# Nanobody designs against a DUF2442 domain-containing protein

The target was a DUF2442 domain-containing protein from Burkholderiaceae.

Target sequence: MKGAAVNVHFDARFMVLDLADGRAAHFPLSQFPALASASPMEREHFAISIDKQRLYWPELQQDLSVTALLQPLDENTLH

Starting nanobody, numbered sequentially along the chain: EVQLVESGGGLVQAGGSLRLSCVASGITISTNVMAWYRQPPGNERDWVATIWKESLTYADSVKGRFTVSRDNAKNTLYLQMNSLEPEDTATYYCWDFQYDIWGQGTLVTVSS

Folding the sequences together gives this model.
């Protein structure tokens, strides 16, 4: 249930969340309007909390919960 | 034992300045995302400013008047508040994103 984030990166359509167990979760970028409209530099400028459960983009004021992101995911959306 | 302690609040006339301090203990804040929030009397806590590395961001209502900074040797976050207005009256809190901890707050009252 609870995953630990180790990295975030982006492609043209997705935010990709790398997990400590080696899996990656893909989220359509359209789910995050602030990230979707942000520059590549702004997207890459994020922090991960010490417990690896929260992500924050200071320039965008975007705070995401890893638990909340992963809660609606089932096994079908993790790769 | 992990603690953020704000200080420097007080009563100041409109147009005046104050410098708030937030001293961290039990954690090192030098590479953390740190922010200032404020809670006006009877209202919700509002974001004021964030610092991370070289990135400084501010709420529109304080841009040009407030400056956030950090002294890593003293493990201390600062908020320099200039050109204060009565609408800046609030309890000001510092926040560490990585540890999700808040200080107790310091009251700033700006009189007309």

All structures and binding effects described here were predicted by computation, and none was measured in a laboratory.

## Design 1

Isoleucine in place of Phe97 and valine in place of Gln98, both in CDR3, gave a poorer predicted binder than the starting nanobody, which remained the baseline. Phe97 had lain against the target's Ala47, Ile48, Ser49, Arg54, Leu55 and Tyr56, with a backbone hydrogen bond to Arg54. The Gln98 backbone had paired with that of target Ile50. The mutant could not be placed reliably. Losing the ring may have mattered, but the two mutations were not separated.

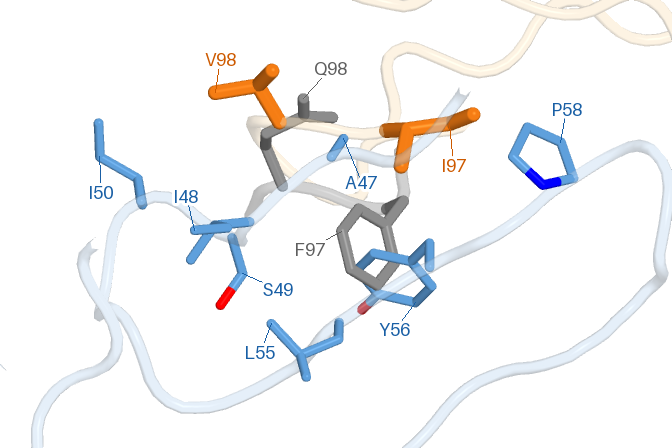
Isoleucine in place of Phe97 and valine in place of Gln98, with old side chains gray, new ones orange and target residues, including Ala47, Ile50 and Tyr56, blue. Each close-up shows one of several predicted models, with close polar atoms joined by dashes; the discussion ignores those that don't recur across predictions.

## Design 2

Histidine in place of Asn32, in CDR1, made a far better predicted binder and became the baseline. Neither residue kept a steady contact with the target, so the contacts did not explain the gain. An indirect effect on loop shape was one possibility.

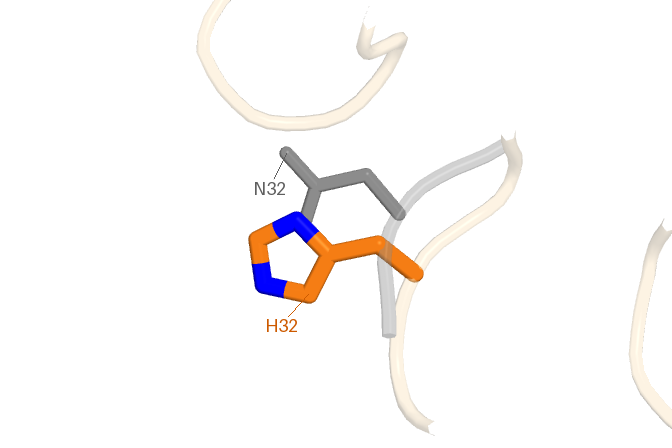
Histidine in place of Asn32, with no target residue near enough to draw.

## Design 3

With isoleucine in place of Thr57 in CDR2 and asparagine in place of Tyr99 in CDR3, the nanobody was a poorer predicted binder, and neither mutation was kept. Ile57 reached target Pro58 as well as Glu59, which threonine had already touched. Asn99, however, only grazed target Ile50, where tyrosine had packed. Losing that hydrophobic contact may have outweighed the added one.

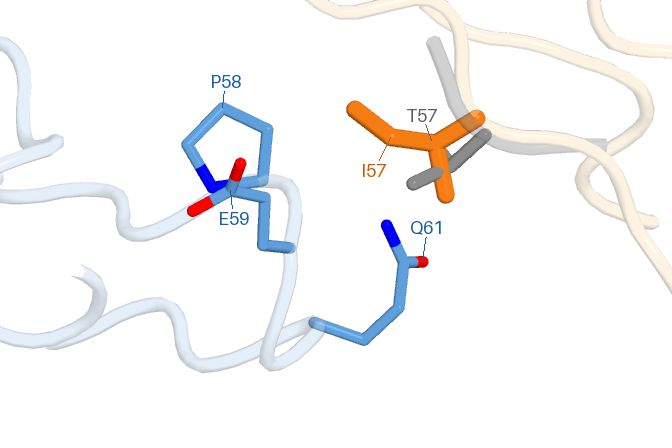
Isoleucine in place of Thr57, beside target Pro58, Glu59 and Gln61.

## Design 4

Phenylalanine in place of Thr50 in CDR2, with glutamate in place of Asp100 in CDR3, produced a far poorer predicted binder. In the baseline, which was retained, Thr50 rested on target Pro58 and Asp100 on target Arg54. No dependable complex emerged for the mutant. A phenyl ring may have been too bulky beside Pro58, though either mutation could have been responsible.

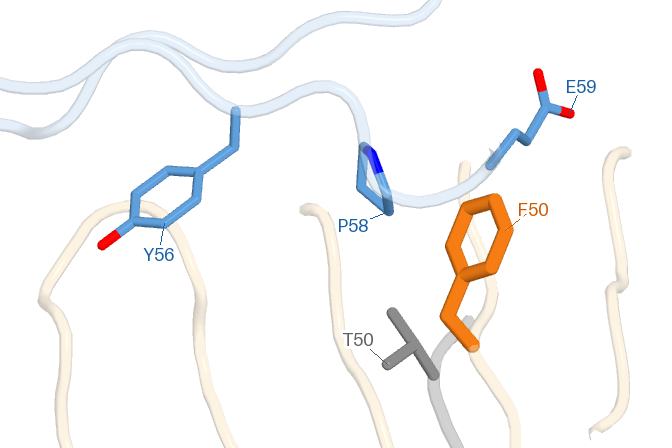
Phenylalanine in place of Thr50, near target Tyr56, Pro58 and Glu59.

## Design 5

Threonine in place of Ser55, in CDR2, yielded a poorer predicted binder and was set aside. Serine had both touched target Glu59 and hydrogen-bonded to it. Threonine lay against Glu59 and target His45 but lacked the bond. Its extra methyl group may have turned the hydroxyl away from the carboxylate.

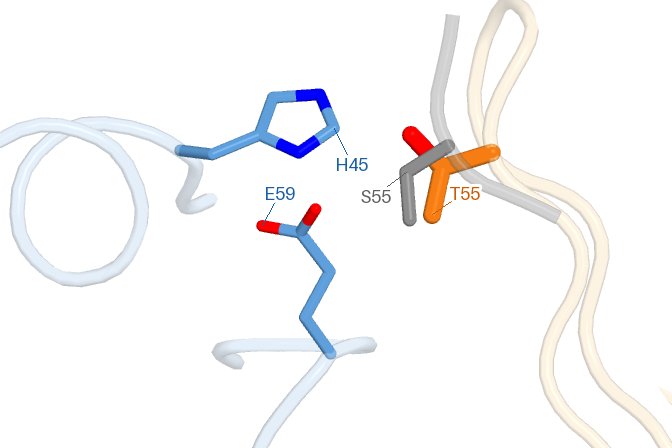
Threonine in place of Ser55, with target His45 and Glu59.

## Design 6

Valine in place of Thr50, together with threonine in place of Ser55, gave a better predicted binder, and both CDR2 mutations entered the baseline. Val50 kept the contact with target Pro58, while Thr55 touched target Glu59, again without serine's hydrogen bond. Since Thr55 alone had been unfavorable in design 5, the gain pointed to valine. It has nearly the shape of threonine, with a methyl replacing the hydroxyl, and probably suited the nonpolar proline ring better.

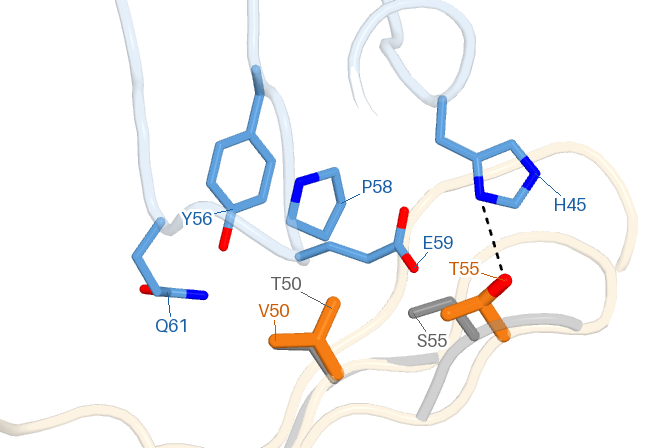
Valine in place of Thr50 and threonine in place of Ser55, near target His45, Tyr56, Pro58, Glu59 and Gln61.

## Design 7

Histidine in place of Thr55 and tyrosine in place of Gln98 made a much poorer predicted binder, leaving the baseline unchanged. Where threonine had packed against target Glu59, His55 only brushed that residue and His45. Tyr98 preserved the backbone pairing with target Ile50, added a backbone hydrogen bond to Arg54 and spread over Ala47, Ile48 and Ser49. Looser packing at position 55 or crowding near the nanobody's Phe97 could have offset these extra contacts.

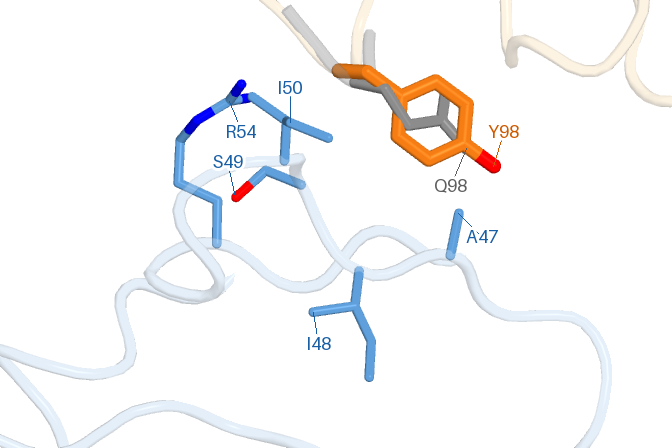
Tyrosine in place of Gln98, alongside target Ala47 to Ile50 and Arg54.

## Design 8

The single mutation of leucine in place of Phe97 resulted in a far poorer predicted binder and was dropped. The phenyl ring had spanned the target's Ala47 to Ser49 loop segment and Arg54 to Tyr56 strand. With leucine, no bound arrangement was predicted with confidence. Hydrophobic character alone seemed insufficient here, suggesting a need for a broad, flat ring.

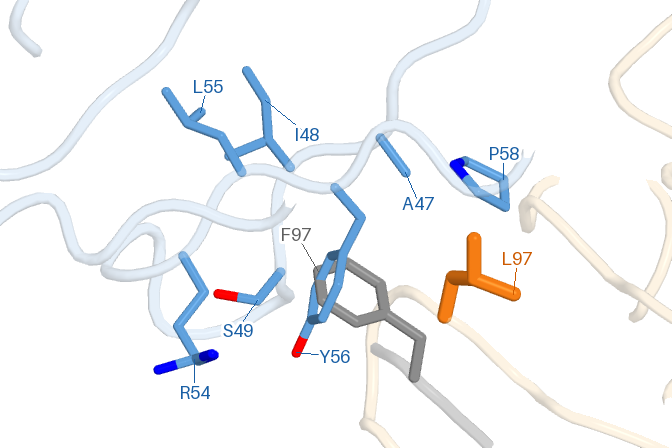
Leucine in place of Phe97, among target residues including Ala47, Ser49, Arg54 and Tyr56.

## Design 9

Leucine in place of Met34 in CDR1 and isoleucine in place of Leu56 in CDR2 gave a better predicted binder, which became the baseline. Neither position touched the target steadily, before or after. Elsewhere, the nanobody's Trp52 gained a hydrogen bond to the backbone of target Phe46. Repacking within the nanobody may have adjusted the tryptophan's position, although neither mutation could be credited alone.

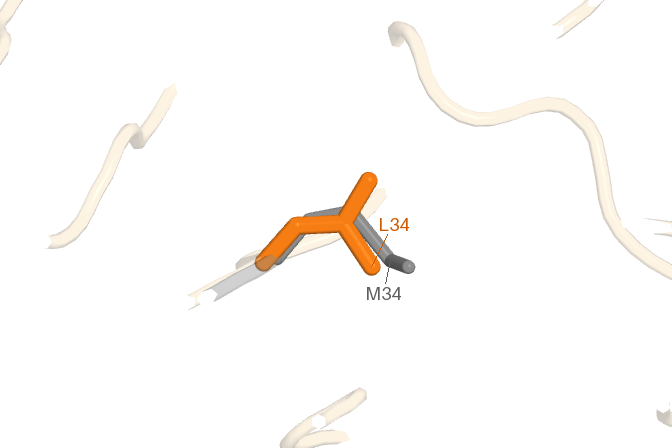
Leucine in place of Met34, with no target residue close enough to be shown.

## Design 10

Proline in place of Val33 in CDR1, combined with tyrosine in place of Trp52 in CDR2, was a far poorer predicted binder and was discarded. Val33 had contacted target Tyr56 and Pro58. Trp52 had covered target His45, Phe46, Ala47 and Pro58 while bonding to the Phe46 backbone. The mutant's placement was uncertain. Tyrosine offers less surface than tryptophan and proline constrains the backbone, so either might have disrupted this patch.

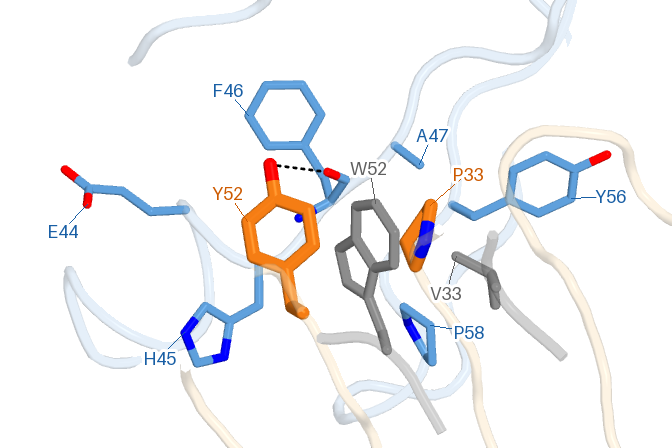
Tyrosine in place of Trp52 and proline in place of Val33, with target Glu44 to Ala47, Tyr56 and Pro58.

## Design 11

Threonine in place of Val50, a reversion, and leucine in place of Gln98 produced a much poorer predicted binder. Neither was carried forward. Thr50 still touched target Pro58 and formed a hydrogen bond to Tyr56. Leu98 kept the backbone pairing with target Ile50 and packed against Ser49 and Ile50, and the nanobody's Thr55 reached target His45. However, Val33 lost its contact with target Pro58, and Trp52 its bond to Phe46. The new contacts may have come at the cost of the wider fit.

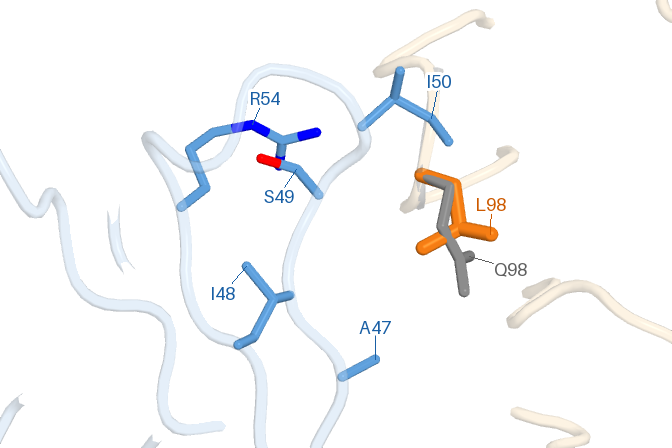
Leucine in place of Gln98, next to target Ala47 to Ile50 and Arg54.

## Design 12

With serine in place of Val50 and leucine in place of Phe97, the design was a far poorer predicted binder, and the baseline stood. No convincing binding orientation was found. Serine offered less nonpolar surface for target Pro58, and leucine removed the ring spanning the target's loop and strand. Leu97 alone had already been very costly, so serine's share remained unknown.

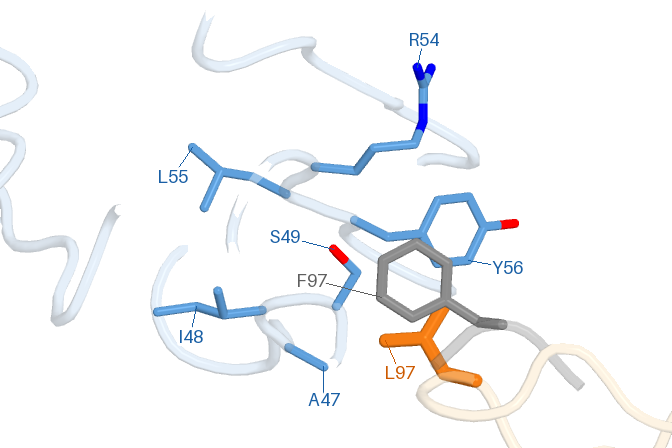
Leucine in place of Phe97, facing target Ala47 to Ser49 and Arg54 to Tyr56.

## Design 13

Phenylalanine in place of Tyr99 and serine in place of Asp100 made a far poorer predicted binder and were not kept. The original CDR3 residues had rested on target Ile50 and Arg54, respectively, and the mutant gave no trustworthy complex. Removing a negative charge near the arginine was a plausible cause, but loss of the tyrosine hydroxyl could not be excluded.

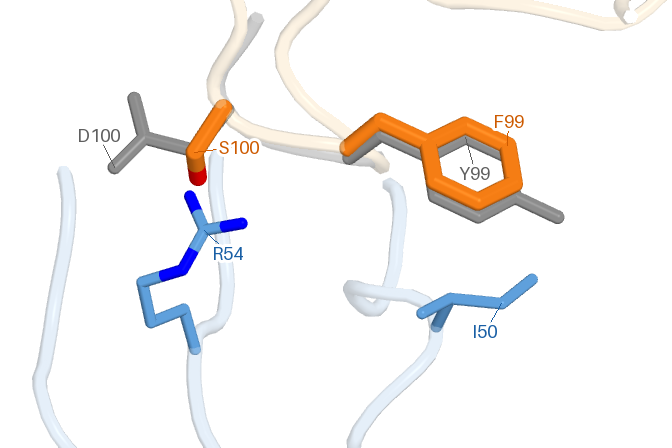
Serine in place of Asp100 and phenylalanine in place of Tyr99, overlaid on the baseline's pose beside target Ile50 and Arg54.

## Design 14

Phenylalanine in place of Thr55 was a much poorer predicted binder, so threonine stayed. The ring maintained contact with target Glu59 and added His45, but the nanobody's Trp52 lost its hydrogen bond to the target's Phe46 backbone. A bulky residue here may have nudged the nearby tryptophan, and it offered the glutamate no polar partner.

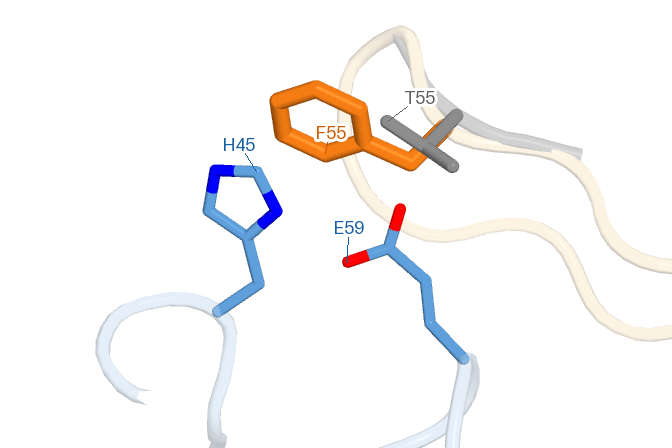
Phenylalanine in place of Thr55, near target His45 and Glu59.

## Design 15

Valine in place of Thr57 and histidine in place of Tyr99 gave a far poorer predicted binder, and both were dropped. Val57 packed against target Glu59, whereas threonine in this baseline only skimmed Pro58 and Glu59. His99 still met target Ile50. Elsewhere, Val33 lost contact with target Pro58 and Trp52 no longer bonded to Phe46, suggesting a shift across the interface that could not be assigned to either mutation.

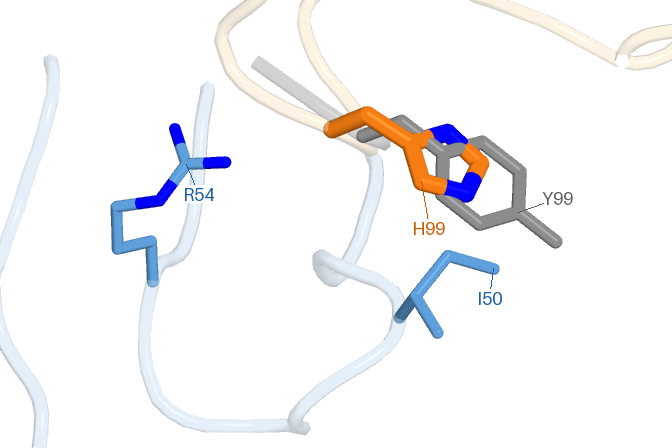
Histidine in place of Tyr99, with target Ile50 and Arg54.

## Design 16

Glutamate in place of Asp100, this time alone, yielded a far poorer predicted binder, and aspartate was retained. Glutamate kept the packing against target Arg54 and even added a salt bridge to it, so the contacts did not account for the result. The longer, more flexible side chain may have been costly to hold in position.

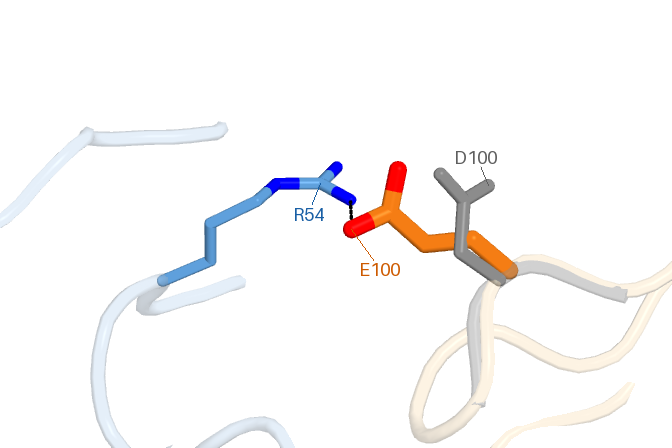
Glutamate in place of Asp100, beside target Arg54.

## Design 17

Glutamate in place of Phe97 and tryptophan in place of Asp100 produced a much poorer predicted binder, and the baseline was unchanged. The mutant could not be positioned on the target with any certainty. One mutation put a charge where the phenyl ring had packed, and the other replaced a small acid beside target Arg54 with a bulky neutral ring. Either could have spoiled the fit.

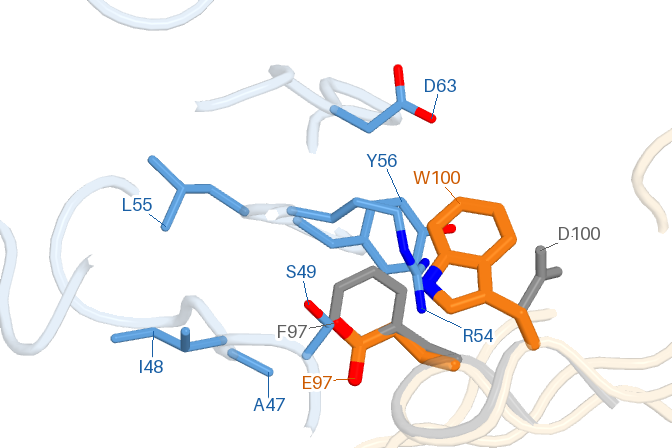
Glutamate in place of Phe97 and tryptophan in place of Asp100, overlaid on the baseline's pose near target residues including Ala47, Arg54, Tyr56 and Asp63.

## The final design and what the target favored

Design 9 was the best overall, a far better predicted binder than the starting nanobody, with a confidently modelled interface. It carried His32, Leu34, Val50, Thr55 and Ile56 as its mutations.

Final sequence: EVQLVESGGGLVQAGGSLRLSCVASGITISTHVLAWYRQPPGNERDWVAVIWKETITYADSVKGRFTVSRDNAKNTLYLQMNSLEPEDTATYYCWDFQYDIWGQGTLVTVSS

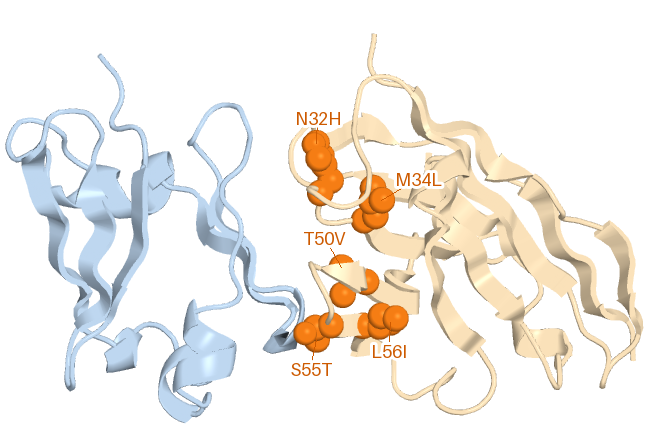
The whole final complex, with the target pale blue, the nanobody pale orange and side chains that differ from the start as orange spheres.

The predictions favored an interface built around two aromatic nanobody residues: Phe97 across the target's loop and strand, and Trp52 over target His45 to Ala47 and Pro58, bonded to the Phe46 backbone. Around target Pro58 they favored compact nonpolar side chains, Val33 and Val50. The nanobody's Trp47 and Trp95 touched target Gln61 and Tyr56, respectively, but were never varied.

In CDR3, the preferred combination was Gln98 bonding through its backbone to target Ile50 and Arg54, Tyr99 against Ile50, and the short acidic Asp100 beside Arg54. Position 55 suited a small hydroxyl-bearing residue next to target Glu59, with serine ahead of threonine in the only direct comparison. His32 and the Leu34 and Ile56 pair improved predicted binding without steady target contact, so positions just off the interface also mattered.

The predictions argued against an aliphatic residue at 97, a bulky ring at 55 and a longer acid at 100. Added contacts were no guarantee of better predicted binding, especially when Trp52 lost its hydrogen bond in exchange.